An aspartate on a loop, beside a patch of hydrophobic strand residues, is the landmark of this site on a DUF2147 domain-containing protein from Alphaproteobacteria. The binder is a nanobody (VHH). All structures and outcomes here are computed predictions, plausible but untested by experiment.

Target sequence: MKRITALALSLAFAPLSAIAQDATGLWQSAPSEETGAYITVQIGACQGAPEERCGVIRGVFNADGTPGAQDIVGEPIIWGMEPDGAGAWSGGTIWAPDQDKTYNSKMELSGADLEVSGCVLFICRAQTWTRVN

Starting nanobody: QVQLQESGGGLVQAGGSLRLSCAASGNIFRFAVRGWYRQAPGKEREFVASILNSGYTKYADSVKGRFTISRDNAKNTVYLQMNSLKPEDTAVYYCAVKNSAFDLFGEGDRYWGQGTQVTVSS

Modelled complex:
Amino acid sequence: MKRITALALSLAFAPLSAIAQDATGLWQSAPSEETGAYITVQIGACQGAPEERCGVIRGVFNADGTPGAQDIVGEPIIWGMEPDGAGAWSGGTIWAPDQDKTYNSKMELSGADLEVSGCVLFICRAQTWTRVN
Amino acid sequence: QVQLQESGGGLVQAGGSLRLSCAASGNIFRFAVRGWYRQAPGKEREFVASILNSGYTKYADSVKGRFTISRDNAKNTVYLQMNSLKPEDTAVYYCAVKNSAFDLFGEGDRYWGQGTQVTVSS
């Protein structure tokens, strides 16, 4: 069962406009410079931890938008992302399937974009994801 | 973790053809991406062509229509057919593989061959 939350409709105040500043939604990773391939990730509340954000791979695509290899579709990729101010999350973990490694992770909204970082100790690399919907 | 060996390089006149081969010590098809790159003297290594497990191919603009990447699963081998060669194609050609077609945080797990020299005389 798909449990896309409808909780945002219960607040008739300014917080409904804050849903656009929530990382919940479907996101596209930056296309590879080498192949043009990308993934899509569905981000939402973590099960059992509604303030945290979790992400699941929803698709793998070639540069032209046709489906790529599907073996990782459905796998968790982001978890444990704790709120860290407006439009930001930190303290999480990201699995980088391209390297088969996990990193400490943080992410931050910037307009229609989400900056997603993978970190080892104090050294971070970031990638900009774009909202699909 | 995998060893890659290129072959088929050499000296050729402009307008000629060469076929490069990349053989692997392990199953090359466990990697989602197989590709060819080249490096001319004094220049950065550049992408030439790739073929994904899905069969999707991509080429650098400079080689489109002249180069064809292909694979032979039974021989655990990837090829680069190079036609209409130009002096600008002179470079060391490298085979490379990656675990995944997409990249999240930089270089990823990529494995390189030792390279084969291609020299195109005018």

Residues are numbered sequentially along each chain, with no antibody scheme, and CDR1 to CDR3 are the nanobody's binding loops. Each round is compared with the parent sequence, the best design up to that point.

## Round 1

What happens when the binder's CDR3 takes Phe102→His and Arg110→Lys?

Result: The variant is predicted to bind worse and is dropped. In the parent sequence, Phe102 rests against the target's Ala37, Tyr38, Ile39, Val60, Ile72 and Pro97, while Arg110 forms a salt bridge with target Glu34. The variant cannot be placed reliably. Lysine keeps the charge, so polar histidine on a greasy surface is the likelier problem, though neither substitution is tested alone.

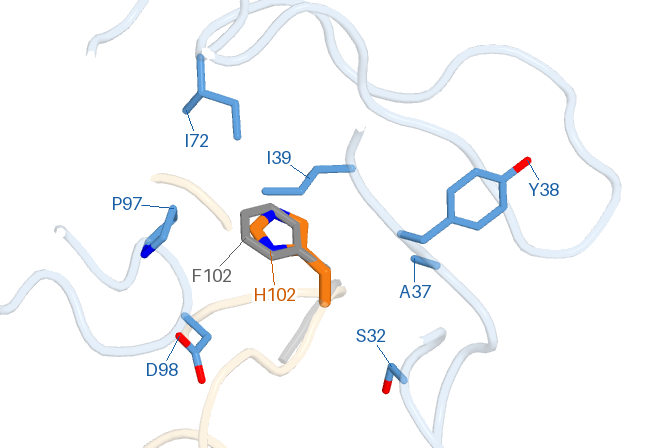
Phe102→His near target Tyr38, Ile39 and Ile72, with the old side chain gray, the new one orange and target residues blue. Throughout, dashed lines are the polar contacts of just the one model drawn; the text goes by what most predictions agree on, which may be fewer bonds.

## Round 2

How does the design fare with Leu52→Thr in CDR2 and Leu104→Pro in CDR3?

Result: It comes out far behind in the prediction, with no dependable bound structure. Leu52 only grazes the target, but Leu104 lies against target Ala96 and Asp98 and makes backbone hydrogen bonds to Asp98 and Gln127. Proline lacks an amide hydrogen and restricts the backbone, which could disrupt that arrangement.

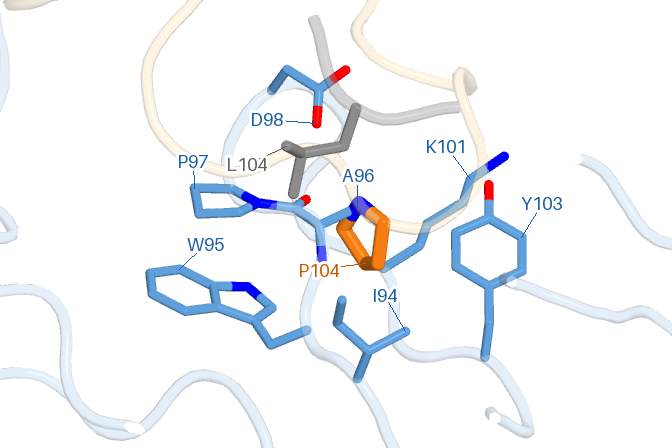
Leu104→Pro, overlaid on the parent's pose, near target Ala96, Pro97 and Asp98.

## Round 3

What follows from trimming CDR3 with Ala101→Gly and Phe102→Ala?

Result: The calculation disfavors the pair, and its placement is uncertain. Ala101 has a backbone hydrogen bond to target Thr35, which glycine could keep, although with more flexibility. Alanine at 102 probably leaves bare much of the hydrophobic surface around target Ile39 and Val60.

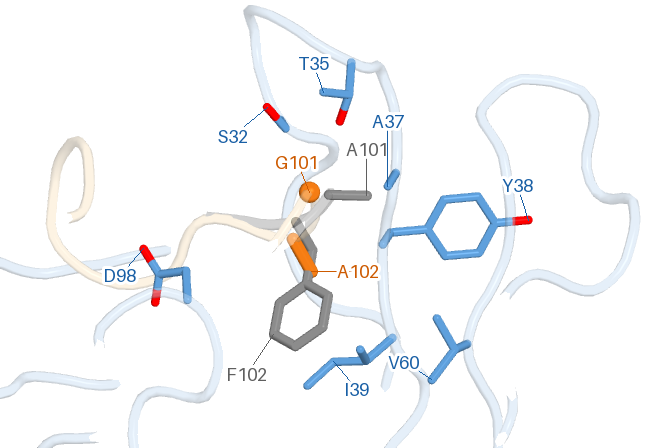
Ala101→Gly and Phe102→Ala near target Thr35, Ile39 and Val60.

## Round 4

What does Phe105→Gln in CDR3 do on its own?

Result: It gives a far poorer predicted binder. Phe105 sits against the target's strand residues Ile94, Tyr103, Val116, Ser117, Gly118 and Arg125, and with glutamine no reliable complex emerges. A flexible polar amide seems a poor replacement for a broad aromatic ring on this surface.

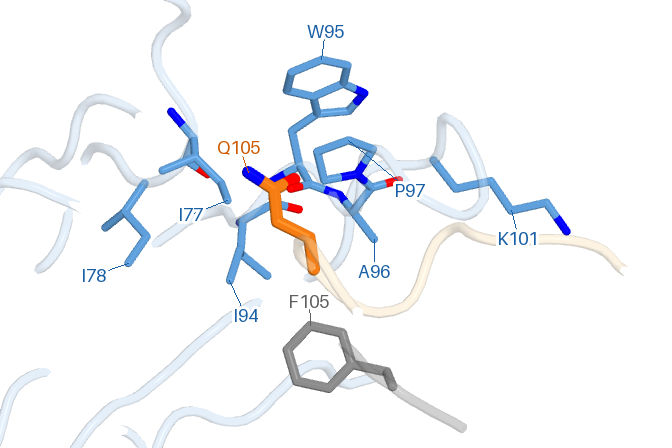
Phe105→Gln, overlaid on the parent's pose, near target Ile94, Trp95 and Ala96.

## Round 5

How does the prediction respond to Phe29→Ser in CDR1?

Result: The variant is predicted to bind better and becomes the parent sequence. Neither side chain makes a lasting target contact. Elsewhere, binder Phe47 and Ser50 gain contacts with target Glu34, and binder Leu52 settles against target Thr35, while binder Ser54 loses a hydrogen bond to target Asn62. The effect may be indirect, since contacts at position 29 do not explain it.

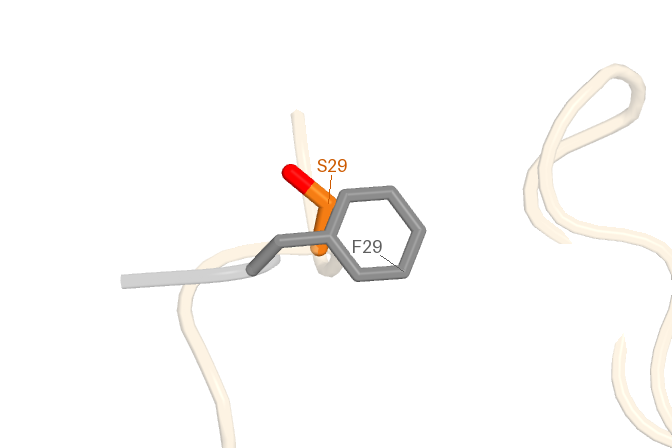
Phe29→Ser, with no target residue close enough to be drawn.

## Round 6

Where do Lys98→Asp and Asp103→Pro, both in CDR3, leave the design?

Result: It is far inferior by the score and has no trustworthy pose. Binder Lys98 forms a salt bridge with target Glu34, so aspartate would turn attraction into repulsion. Binder Asp103 hydrogen-bonds to target Ser32 and, through its backbone, to Gln127, and proline could disturb both. Either substitution might account for the loss.

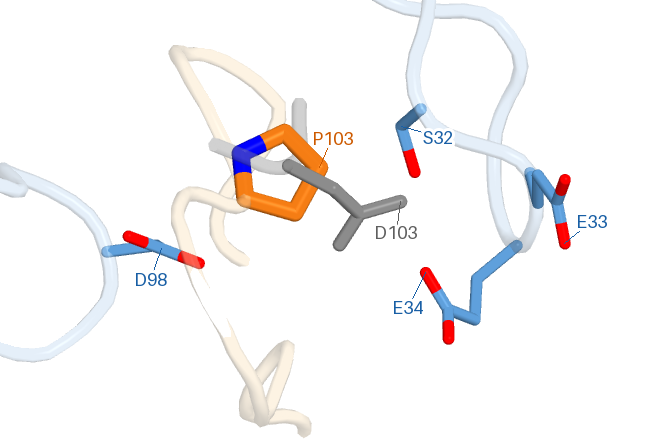
Asp103→Pro near target Ser32, Glu34 and Asp98.

## Round 7

What if a negative charge moves along CDR3, through Ser100→Glu and Asp103→Ser?

Result: Predicted binding is worse. Ser103 escapes the like charges of target Glu34 and Asp98 and keeps the backbone bond to Gln127, but loses the hydrogen bond to Ser32. Glu100 touches target Asp98 as serine does, now setting acid against acid. Packing on target Glu34 and Thr35 also thins, so the costs appear to outweigh any relief.

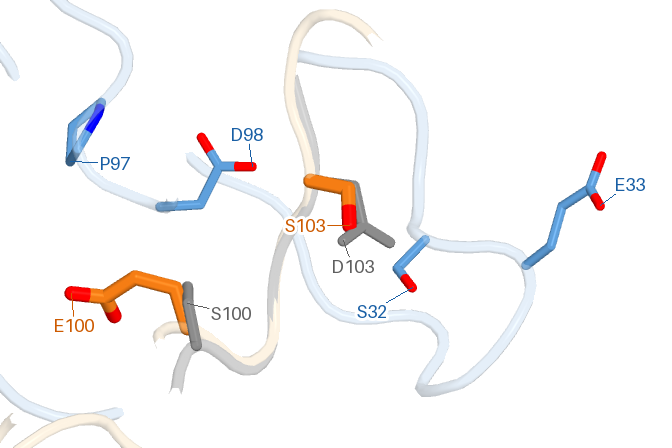
Ser100→Glu and Asp103→Ser near target Ser32 and Asp98.

## Round 8

What is the effect of Glu107→Leu with Gly108→Pro, further along CDR3?

Result: The pair comes out ahead in the prediction, and both substitutions are carried forward. Glu107 hardly reaches target Arg125, whereas Leu107 packs against it. Pro108 makes little contact but may stiffen the loop. The backbones of binder Ala101 and Phe102 gain hydrogen bonds to target Asp98, although some nearby packing is lost. The credit cannot be divided between the two changes.

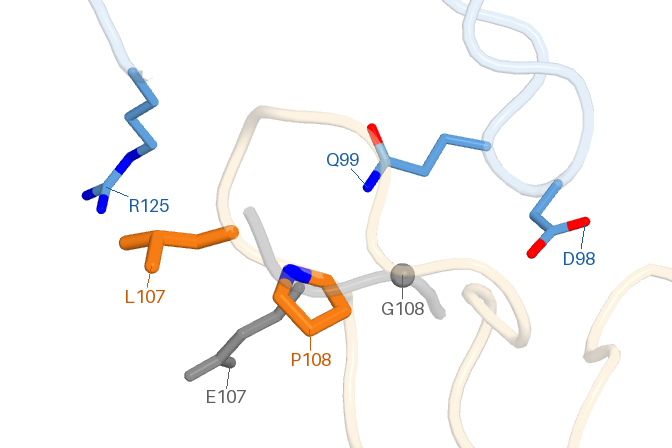
Glu107→Leu and Gly108→Pro near target Asp98, Gln99 and Arg125.

## Round 9

How do Ser54→Gly in CDR2 and Leu104→Ser in CDR3 compare with the new parent sequence?

Result: They make a poorer predicted binder. In this parent, Ser54 hydrogen-bonds to target Asn62 and touches Gly68 and Ala69, all of which glycine gives up. Ser104 trades leucine's light contacts for a hydrogen bond to target Asp98 and contact with Gln99, while binder Leu107 leaves target Arg125. The new contacts, including some from CDR1, apparently do not compensate.

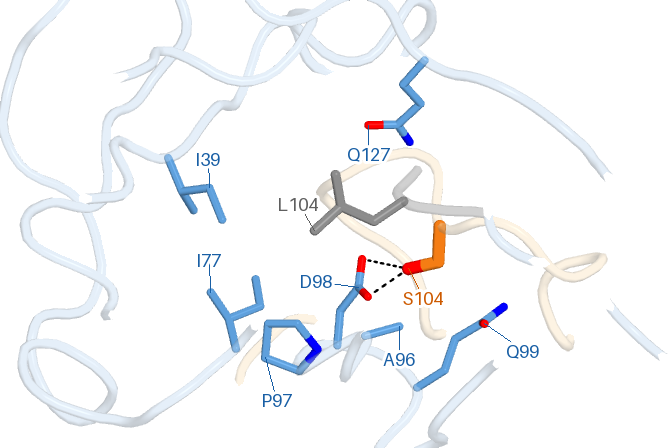
Leu104→Ser near target Ala96, Asp98 and Gln99.

## Round 10

What comes of the adjacent CDR3 substitutions Asp103→Asn and Leu104→Tyr?

Result: They are strongly disfavored by the calculation, which finds no convincing complex. Asparagine could in principle keep Asp103's hydrogen bonds to target Ser32 and Gln127. Leu104 brushes target Ile39, Ala96 and Gln127, among others, and tyrosine may be too bulky there, but the cause is unresolved.

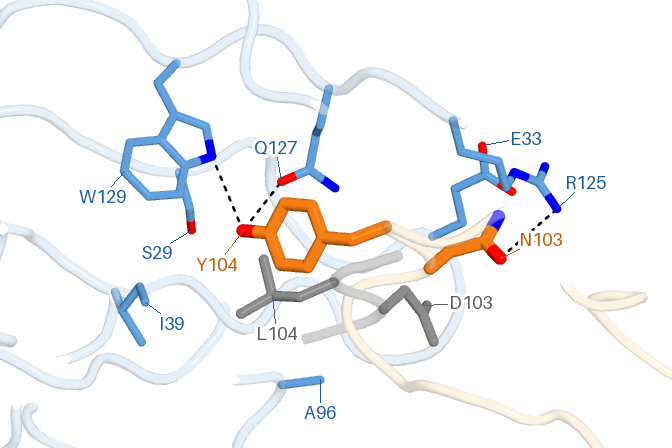
Asp103→Asn and Leu104→Tyr near target Ile39, Ala96 and Gln127.

## Round 11

Which way do Ala101→Val and Leu107→Glu in CDR3 move the prediction?

Result: The variant is expected to bind far worse, and its pose is unreliable. Ala101 makes backbone hydrogen bonds to target Thr35 and Asp98, a close approach that branched valine may crowd. Restoring Glu107 probably also gives up leucine's packing against target Arg125.

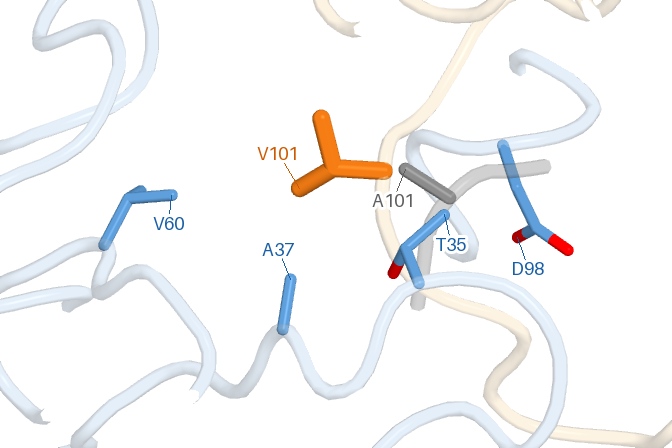
Ala101→Val near target Thr35, Ala37, Val60 and Asp98.

## Round 12

What happens with Ala32→Val and Val33→Ser in the binder's CDR1?

Result: By the score this design is far inferior, and it cannot be positioned with confidence. Ala32 just reaches target Asp98, and Val33 leans on target Thr35. Serine would offer less nonpolar contact, while extra bulk at 32 might reshape the loop.

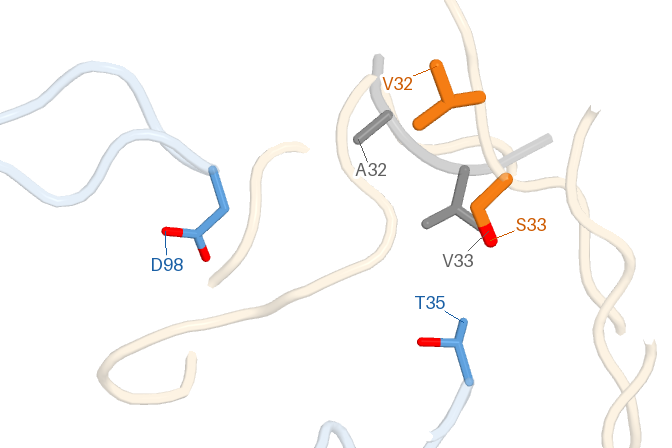
Ala32→Val and Val33→Ser near target Thr35 and Asp98.

## Round 13

How does the design fare with Phe31→Trp and Arg34→Met, also in CDR1?

Result: It is a far better predicted binder and becomes the parent sequence. Phe31 has no persistent contact, but Trp31 lies against target Val60, Ala69, Ile72 and Asp98. Binder Ser29 gains a hydrogen bond to the backbone of target Asp98, and binder Ser100 bonds to that residue too. The larger ring plausibly extends the hydrophobic interface. Neither Arg34 nor Met34 steadily touches the target, yet that substitution could contribute indirectly.

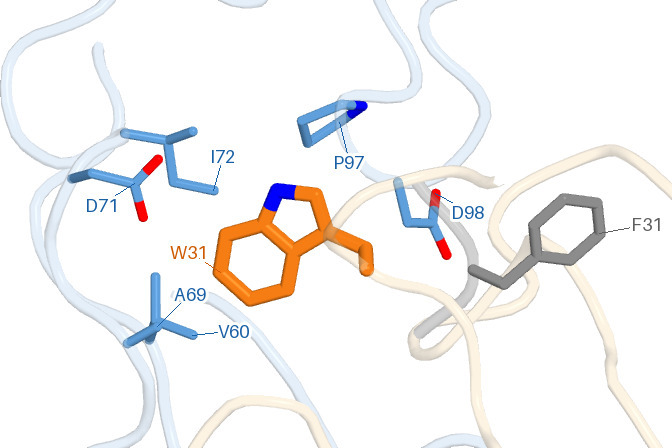
Phe31→Trp, with the old binder overlaid on the new pose, near target Val60, Ala69, Ile72 and Asp98.

## Round 14

What do Ser54→Ala in CDR2 and Phe105→Leu in CDR3 do together?

Result: The variant falls far behind in the prediction. Alanine lacks the hydroxyl, and the hydrogen bond to target Asn62 disappears. Leu105 still meets target Ile94 and Val116 and adds Ala126 and Gln127, but loses Tyr103. Binder Trp31 also slips off target Val60. Taken with round 4, this suggests that position 105 needs a ring, though Ala54 may share the blame.

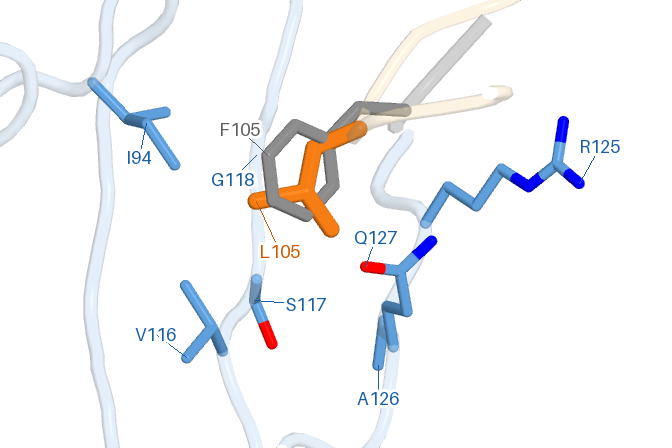
Phe105→Leu near target Ile94, Val116 and Gln127.

## Round 15

What if two serines grow longer, with Ser54→Gln in CDR2 and Ser100→Lys in CDR3?

Result: The calculation heavily disfavors the change. Gln54 loses the contacts with target Asn62 and Gly68 and merely skims Ala69. Lys100 touches target Asp98 and Gln99, but no salt bridge replaces serine's hydrogen bond to Asp98. A short hydroxyl may suit both places, since even an opposite charge needs the geometry to pair.

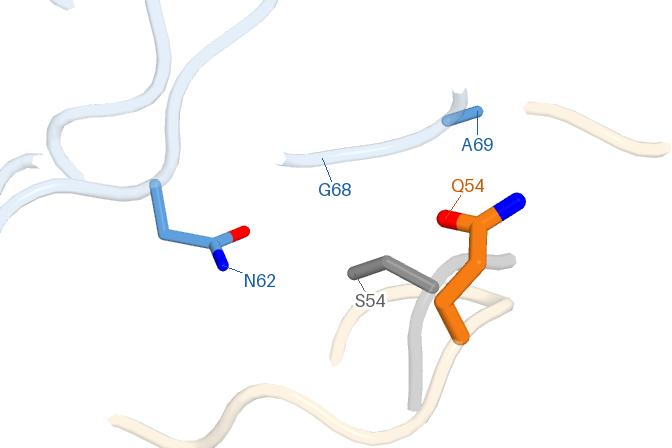
Ser54→Gln near target Asn62, Gly68 and Ala69.

## Round 16

What follows from Arg30→Asn in CDR1 and Phe102→Lys in CDR3?

Result: Modelled binding is far worse, with no settled pose. Neutral asparagine cannot keep Arg30's salt bridge to target Asp71. Lysine brings a charge to where Phe102 covers target Ala37, Tyr38, Ile39 and Val60. As in rounds 1 and 3, losing that nonpolar ring is a likely cost.

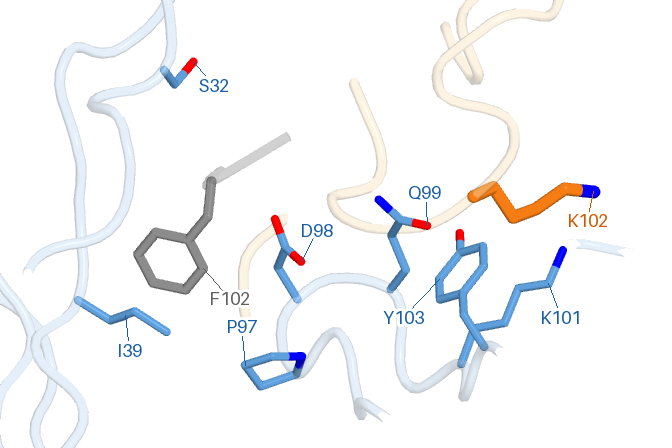
Phe102→Lys, overlaid on the parent's pose, near target Ile39, Pro97 and Asp98.

## Round 17

What does the single CDR3 substitution Asn99→Ile do?

Result: The variant is predicted to bind far worse. Binder Asn99 only brushes target Asp98 and Gln99, and isoleucine still brushes Asp98. The contacts do not explain so large a loss. Asparagine may support a loop shape that branched, nonpolar isoleucine does not.

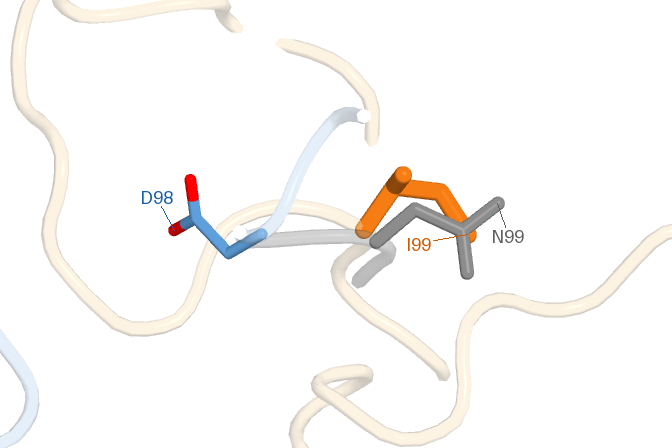
Asn99→Ile near target Asp98.

## What this target wants

The best design is that of round 13, carrying Phe29→Ser, Phe31→Trp, Arg34→Met, Glu107→Leu and Gly108→Pro. It is predicted to bind far better than the starting nanobody, and its interface is modelled with confidence.

Final sequence: QVQLQESGGGLVQAGGSLRLSCAASGNISRWAVMGWYRQAPGKEREFVASILNSGYTKYADSVKGRFTISRDNAKNTVYLQMNSLKPEDTAVYYCAVKNSAFDLFGLPDRYWGQGTQVTVSS

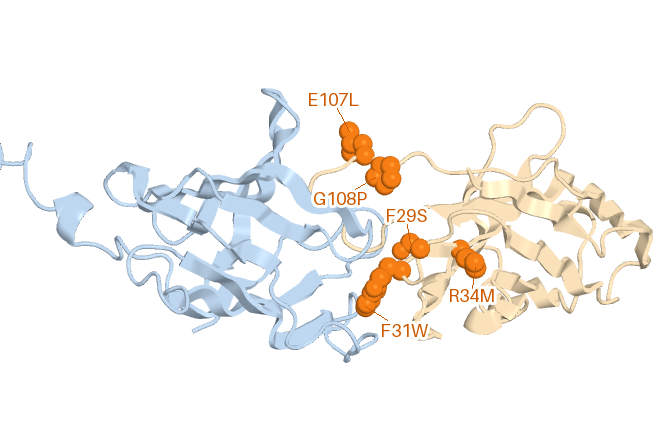
The final complex, with the target pale blue, the binder pale orange and side chains that differ from the start as orange spheres.

The predictions favor aromatic rings on the target's hydrophobic surfaces: binder Phe102 on target Ala37, Tyr38, Ile39 and Val60; binder Phe105 on target Ile94, Tyr103 and Val116; and binder Trp31 on target Val60, Ala69 and Ile72. Of these, only position 105 is tested alone.

Around the rings, they favor closely fitted polar contacts. Target Asp98, the landmark aspartate, is held by hydrogen bonds from binder Ser29, Ser100 and the backbone of residues 101 to 103. The backbones of binder Asp103 and Leu104 bond to target Gln127, and binder Ser54 bonds to target Asn62. Positive side chains meet the other acids, with binder Lys98 and Arg110 at target Glu34 and binder Arg30 at target Asp71.

In the binder, the predictions also favor keeping Asn99 and the pairing of Leu107 with Pro108. They argue against removing the rings at 102 and 105, placing proline at 103 or 104, reversing the charge at 98, or enlarging the small residues at 54, 100 and 101. Most of these cautions rest on paired substitutions, so each position's share remains an inference.